# Binding a nanobody to the strands and loops of a DUF6916 protein

This site on a DUF6916 family protein from Pseudoalteromonas poses a mixed chemical problem. Its strands set acidic and polar side chains beside hydrophobic ones, and its loops add amides, hydroxyls and an aliphatic patch. A binder has to cover the greasy parts while finding partners for the polar groups it buries.

Target sequence: MDILKREEIDSLINENLILIDPEGTQVELKVVEVESTILNGDEWDSFHVILEGTEAFHVPQGTYKFAHEKLGEIDMFMSPNSQTEYEIVVSRKRDA

Starting nanobody sequence: EVQLVESGGGLVQAGGSLRLSCVASGITLSTYGLAWYRQPPGNERDWVATIKGSRTYYADSVKGRFTVSRDNAKNTLYLQMNSLEPEDTATYYCWDKLYQIWGQGTLVTVSS

In silico complex, binder last:
């Protein structure tokens, strides 16, 4: 599985990603924030992506395919923060 | 390392109340997102509530009945569950969004 790189997603703030669930259902989620997490430092390269949906749907926690012209397709684990806000955390331990 | 340990589950009659605790170690519980999930018997794990900073969020099925809170001095997350229904029967899990780790879970059984 490819790991999302921060520079790929930084340029997509305020753009929509297409989430595709295993049954093929598609929803749009807007990238509203990309920031380093408090884990980011000497041991970890860590950032989060905050995505905004609408009240029309709620996406349960899980791994989904995300699509965008500039990203292609990437599988990522996403969890809800609220009815309409979602979060992806990307963390990679740095090489010693 | 980060560790989450849930407690406070048990058998309770419908209409009753229960408070679950989740003790975090290895991090200060003050700022990043924590959530409660539940897994009913034979079903998938469902999101219940989130606390992130000073904000709280709830699944529609528990709004008005459940309250998530934390005690920073005790490094503990709580879930106060009121007006319990048999459909609330599940193993309840604490989830740390930063480290993406689960606790072991605590079983809540609500009898009619």
């Amino acid at each position: 599985m490819d790991i999302l790189k921060r520079e790929e997603i930084d340029s997509l703030i305020n753009e929509n990603l297409i989430l595709i669930d295993p049954e093929g259902t598609q929803v749009e989620l807007k990238v509203v924030e990309v920031e380093s997490t408090i884990l980011n430092g000497d041991e970890w390269d860590s950032f989060h992506v905050i995505l905004e949906g609408t009240e029309a749907f709620h996406v349960p926690q899980g791994t989904y395919k995300f699509a965008h012209e500039k990203l292609g397709e990437i599988d990522m684990f996403m969890s809800p923060n609220s009815q309409t806000e979602y979060e992806i955390v990307v963390s990679r331990k740095r090489d010693a | 390392e980060v560790q989450l340990v849930e407690s406070g589950g048990g058998l309770v009659q419908a209409g009753g109340s229960l408070r679950l605790s989740c003790v975090a170690s290895g991090i200060t519980l003050s700022t990043y997102g924590l959530a409660w999930y539940r897994q009913p018997p034979g079903n998938e794990r469902d999101w219940v509530a989130t606390i992130k900073g000073s904000r709280t969020y709830y699944a529609d099925s528990v709004k008005g009945r459940f309250t998530v809170s934390r005690d920073n001095a005790k490094n503990t997350l709580y879930l106060q569950m009121n007006s319990l229904e048999p459909e609330d029967t599940a193993t309840y899990y604490c989830w740390d969004k930063l480290y993406q780790i689960w606790g072991q879970g605590t079983l809540v059984t609500v009898s009619s």

All structures and binding outcomes here are computed, not measured in the lab. Numbering is sequential along each chain and follows no antibody scheme. Each trial makes substitutions in the reference, the best binder so far, and is compared with it.

## CDR3 and its neighbours at the target's strands

Is predicted binding to the target enhanced by the W95->H variant? Yes, enhanced. In CDR3, W95 rests against target F77, whereas histidine only grazes target S79. The contacts do not explain the gain, though a smaller, more polar ring may be easier to accommodate. H95 is carried forward in the new reference.

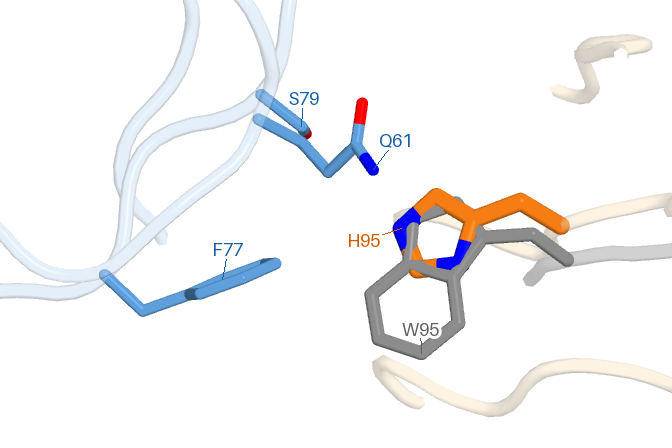
W95->H is shown with the old side chain in gray, the new one in orange, and target Q61, F77 and S79 in blue. Here and below, any dashes link polar atoms that lie close in one sampled model; the text counts only contacts that most of the models share.

Is the K52->S, K97->Q, L98->K variant expected to bind the target worse? Yes, far worse, and it cannot be placed reliably. In the reference, K52 of CDR2 forms a salt bridge with target E87. In CDR3, K97 hydrogen-bonds to target S79, N81 and the P80 backbone, while L98 covers target T37, I38 and L39. Disturbing any of these could be responsible.

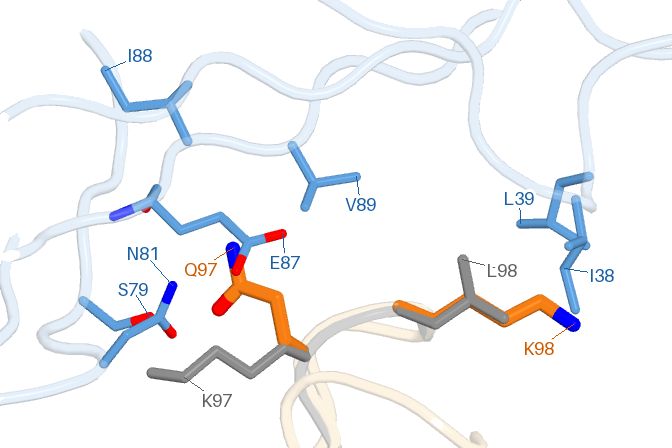
K97->Q and L98->K are laid onto the reference pose near target I38, L39, S79 and N81.

How does K97->I alter the interaction between binder and target? The predicted interaction is greatly diminished, with no dependable binding geometry. Isoleucine is short, branched and unable to replace lysine's hydrogen bonds to target S79, P80 and N81, which suggests that this network anchors CDR3.

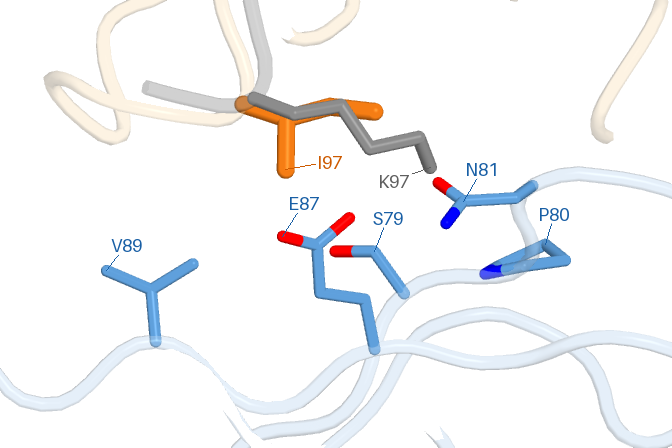
K97->I is shown with target S79, P80, N81 and E87.

Does combining L98->F, Y99->F and Q100->E weaken predicted binding? Yes, severely, leaving the binder's placement uncertain. In the reference, these CDR3 residues span two surfaces: L98 and Y99 meet the target loop around L39, and Q100 hydrogen-bonds to the backbone of target V89. The effects of added bulk, a lost hydroxyl and a new charge cannot be separated here.

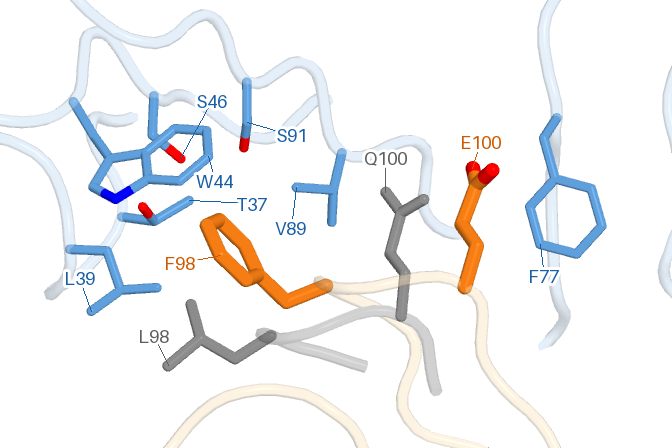
L98->F and Q100->E are shown with target T37, L39, F77 and V89.

Is modelled binding enhanced by the Y99->L variant? No, essentially unaltered. Tyrosine leans on target L39, while leucine finds no lasting contact, so that interaction appears dispensable. The reference keeps Y99.

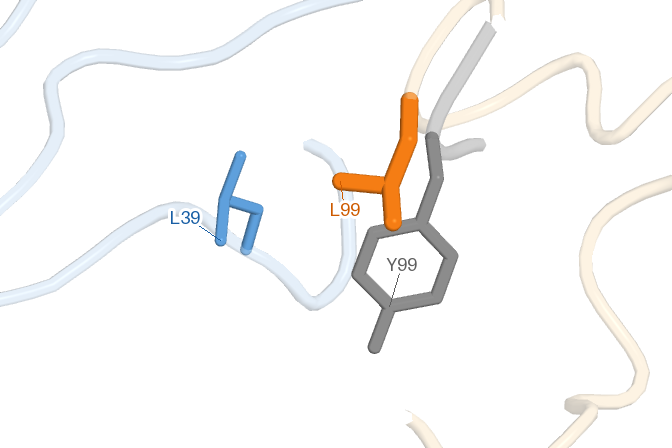
Y99->L is shown with target L39.

Is the K52->R, K97->R, Y99->P variant predicted to bind worse? Yes, far worse, and no trustworthy complex emerges. Arginine keeps the positive charge, but its broad tip may not fit where the lysines meet target E87, S79 and N81. Alternatively, proline may distort CDR3 as it replaces the ring beside target L39.

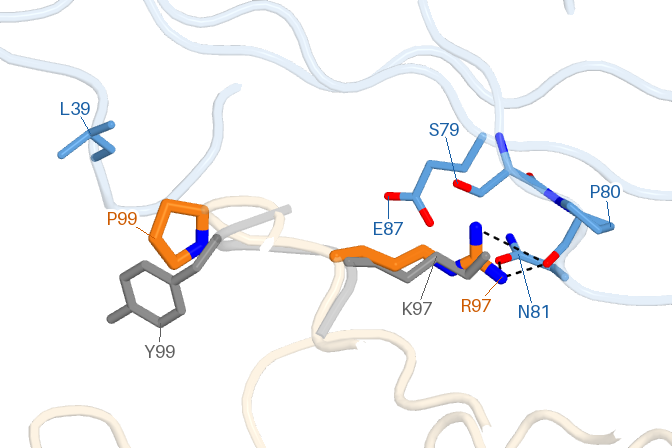
K97->R and Y99->P are shown with target L39, S79, N81 and E87.

How does L98->F alone alter the interaction? The modelled interaction is diminished, and the variant's position is unresolved. Leucine fits against target T37, I38 and L39. Since phenylalanine is also hydrophobic, this patch probably selects for size and shape.

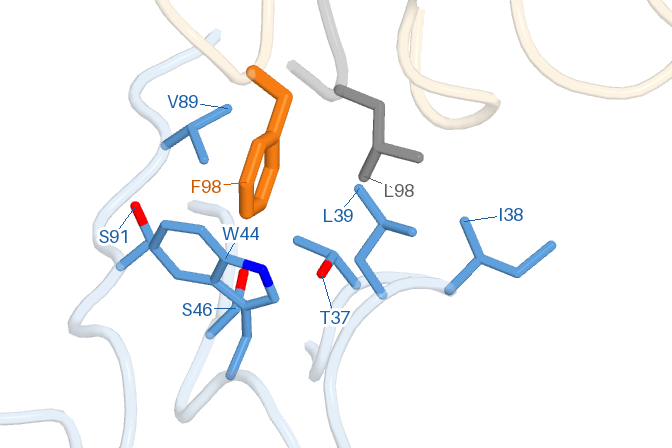
L98->F is shown with target T37, I38 and L39.

## The three CDRs around target N81, E87 and V89

Does combining Y32->E, T50->I and H95->N weaken predicted binding? Yes, it does, and the new contacts cannot be assigned. In the reference, Y32 of CDR1 hydrogen-bonds to target H48 and E87, T50 of CDR2 bonds to the target's N81 backbone, and H95 brushes target S79. Repulsion between binder E32 and target E87 is one plausible cause, though it is not isolated.

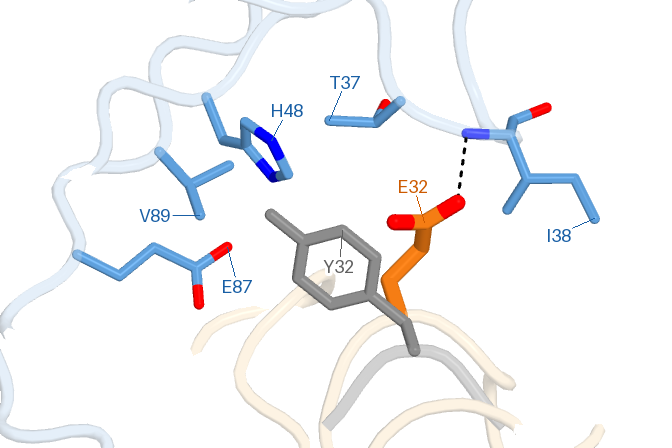
Y32->E is shown with target H48, E87 and V89.

Is computed binding enhanced by the K52->S, H95->W, Q100->W variant? No, greatly diminished, with no convincing bound arrangement. It removes the lysine paired with target E87, restores the less favored tryptophan at position 95, and replaces the glutamine bonded to the target's V89 backbone. All three may contribute.

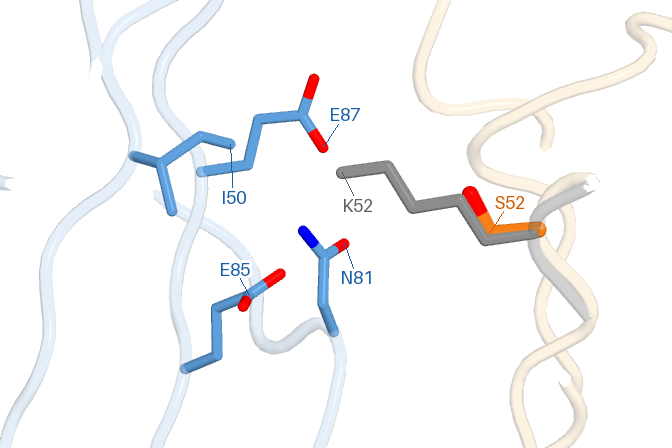
K52->S is laid onto the reference pose near target N81, E85 and E87.

Is the Y32->N, K52->S, K97->F variant expected to bind worse? Yes, far worse, and its placement is unreliable. Binder Y32 and K52 both engage target E87, and K97 bonds to target S79, P80 and N81, so much of the polar network is probably lost at once.

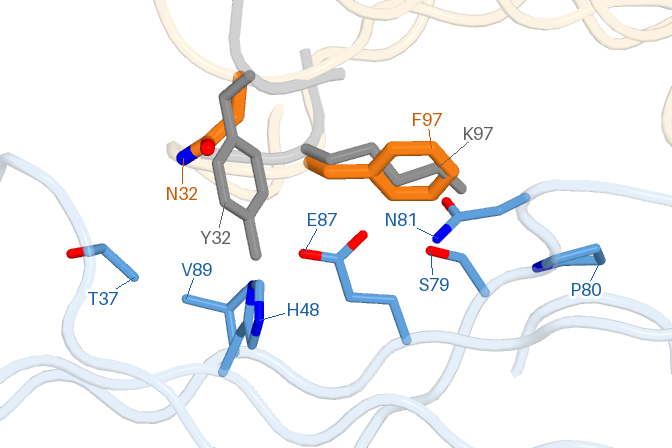
K97->F and Y32->N are laid onto the reference pose near target H48, S79, N81 and E87.

How does Q100->W alone alter the interaction? The predicted interaction is greatly diminished, leaving no well-defined complex. Glutamine's slim amide suits hydrogen bonding to the backbone of target V89, and a bulky indole probably cannot take over that role. The reference still carries only W95->H.

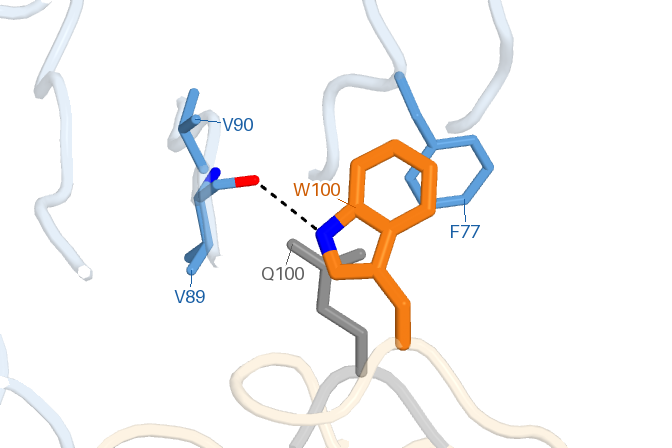
Q100->W is shown with target F77, V89 and V90.

## CDR2 and the target's N81 loop

Does Y57->N weaken predicted binding? No, it strengthens it. In CDR2, tyrosine lies against target S82, and asparagine keeps that contact while adding a hydrogen bond to the target's N81 backbone. Binder T50 also gains a bond to the target's P80 backbone, and binder R55 a salt bridge with target E85. The smaller side chain may let the whole loop settle closer. N57 joins H95 in the reference.

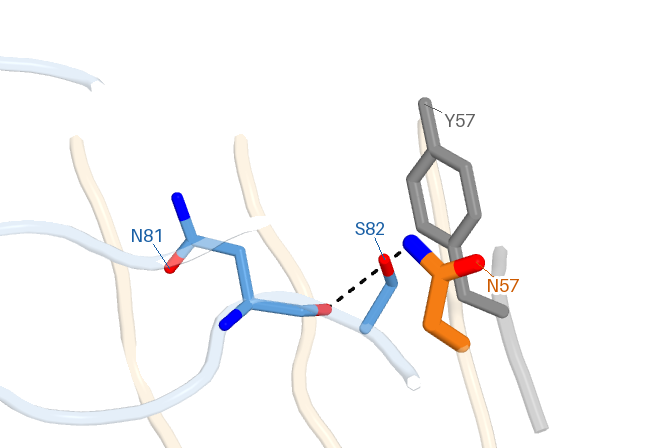
Y57->N is shown with target N81 and S82.

## The binder's loops across the strand face

Is modelled binding enhanced by the Y32->R variant? No, diminished. In this reference, tyrosine sits against target T37 and H48, whereas arginine only skims target I38. A flat ring seems to cover this surface better than a flexible, charged chain.

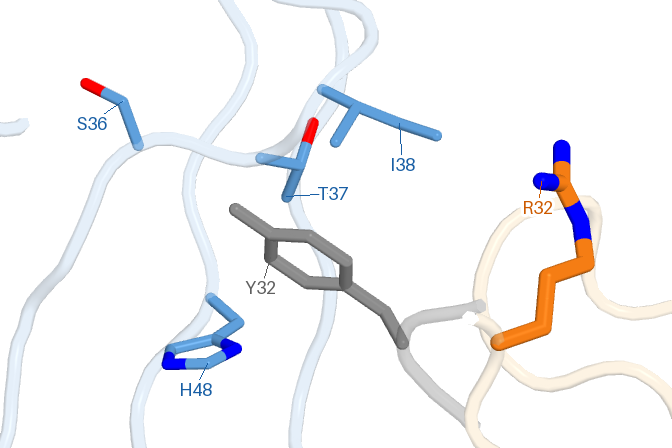
Y32->R is shown with target T37, I38 and H48.

Is the Y32->R, K97->I, Y99->L variant predicted to bind worse? Yes, worse. Position 32 shifts from target T37 and H48 to I38, and I97 makes only glancing contacts where lysine made hydrogen bonds. Binder T50 and Q100 lose their bonds to the backbone of target P80 and V89. Gains elsewhere, including firmer contact of L99 with target L39 and a hydrogen bond from H95 to target Q61, apparently do not compensate.

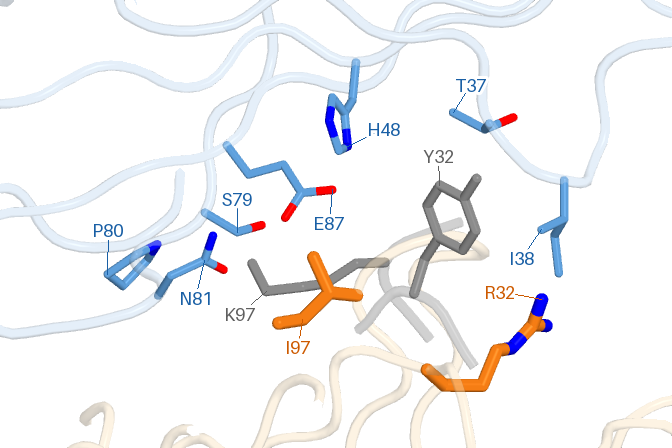
K97->I and Y32->R are shown with target I38, H48, S79 and N81.

How does K97->I alone alter the interaction now that N57 is present? The computed interaction is again greatly diminished, with no reliable placement. The revised CDR2 apparently cannot make up for lysine's bonds to target S79, P80 and N81. Why the preceding triple substitution suffers less is unclear.

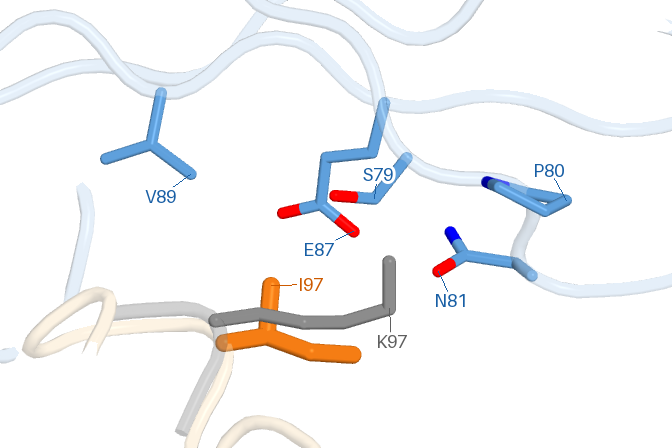
K97->I is shown with target S79, P80, N81 and V89.

Does Q100->F weaken predicted binding? Yes, it does. Phenylalanine reaches target F77 but gives up the hydrogen bond to the target's V89 backbone, and binder T50 loses its bond to target P80. Together with the tryptophan result, this suggests that the backbone bond is worth more than aromatic contact.

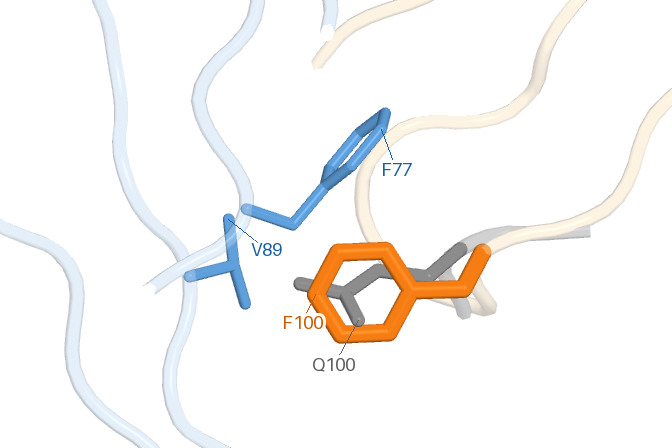
Q100->F is shown with target F77 and V89.

Is predicted binding enhanced by the T31->D, Y32->F, T50->L variant? Yes, enhanced, and all three substitutions are carried forward. Position 31 in CDR1 has no persistent target contact before or after. F32 keeps the ring against target T37 and H48 and also meets E87 and V89. L50 stays against target N81 but loses threonine's bond to the P80 backbone. Elsewhere, binder K97 trades its own P80 bond for a salt bridge with target E87, and binder W47 loses contact with target H58. Broader ring contact and the new charge pair may outweigh the losses, but no single substitution can take the credit.

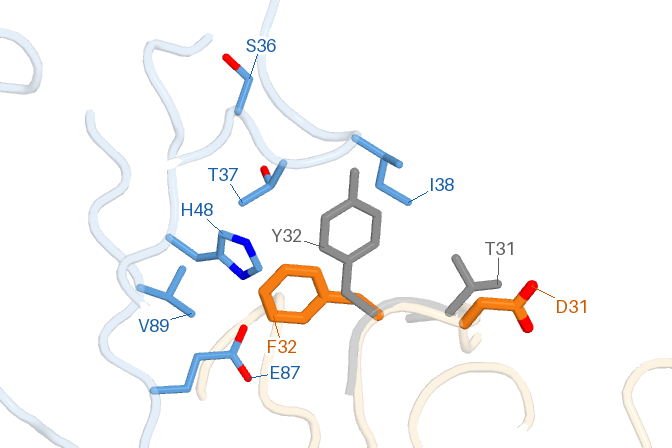
Y32->F and T31->D are shown with target T37, H48, E87 and V89.

## The whole interface

The best design combines T31->D, Y32->F, T50->L, Y57->N and W95->H. It is predicted to bind far better than the starting nanobody, with a confidently modelled interface.

Final sequence: EVQLVESGGGLVQAGGSLRLSCVASGITLSDFGLAWYRQPPGNERDWVALIKGSRTNYADSVKGRFTVSRDNAKNTLYLQMNSLEPEDTATYYCHDKLYQIWGQGTLVTVSS

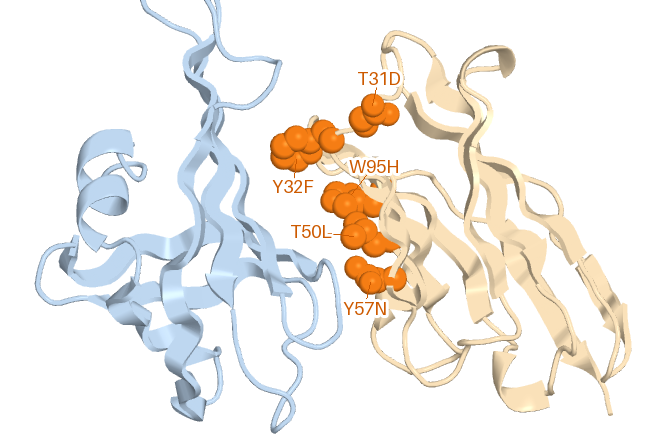
The final complex shows the target in pale blue and the binder in pale orange, with side chains that differ from the start as orange spheres.

The predictions favor a polar core with closely fitted hydrophobic contacts around it. Single substitutions give the clearest support to lysine at 97 for target S79, N81 and E87, glutamine at 100 for the V89 backbone, and leucine at 98 for the T37 to L39 loop. They also favor asparagine at 57, beside target N81 and S82, and histidine over tryptophan at 95. Position 99 tolerates leucine.

The best model also has an uncharged aromatic ring at 32 and leucine at 50. Binder K52 and R55 pair with target E87 and E85, framework W47 covers target P80 to S82, and framework Y37 and W102 meet target Q61, although none of these five binder residues is tested alone.

The predictions argue against isoleucine at 97, aromatic bulk at 98 or 100, and arginine, and perhaps any charge, at 32. Above all, they favor keeping the hydrogen-bonding side chains of CDR3 over exchanging them for hydrophobic ones.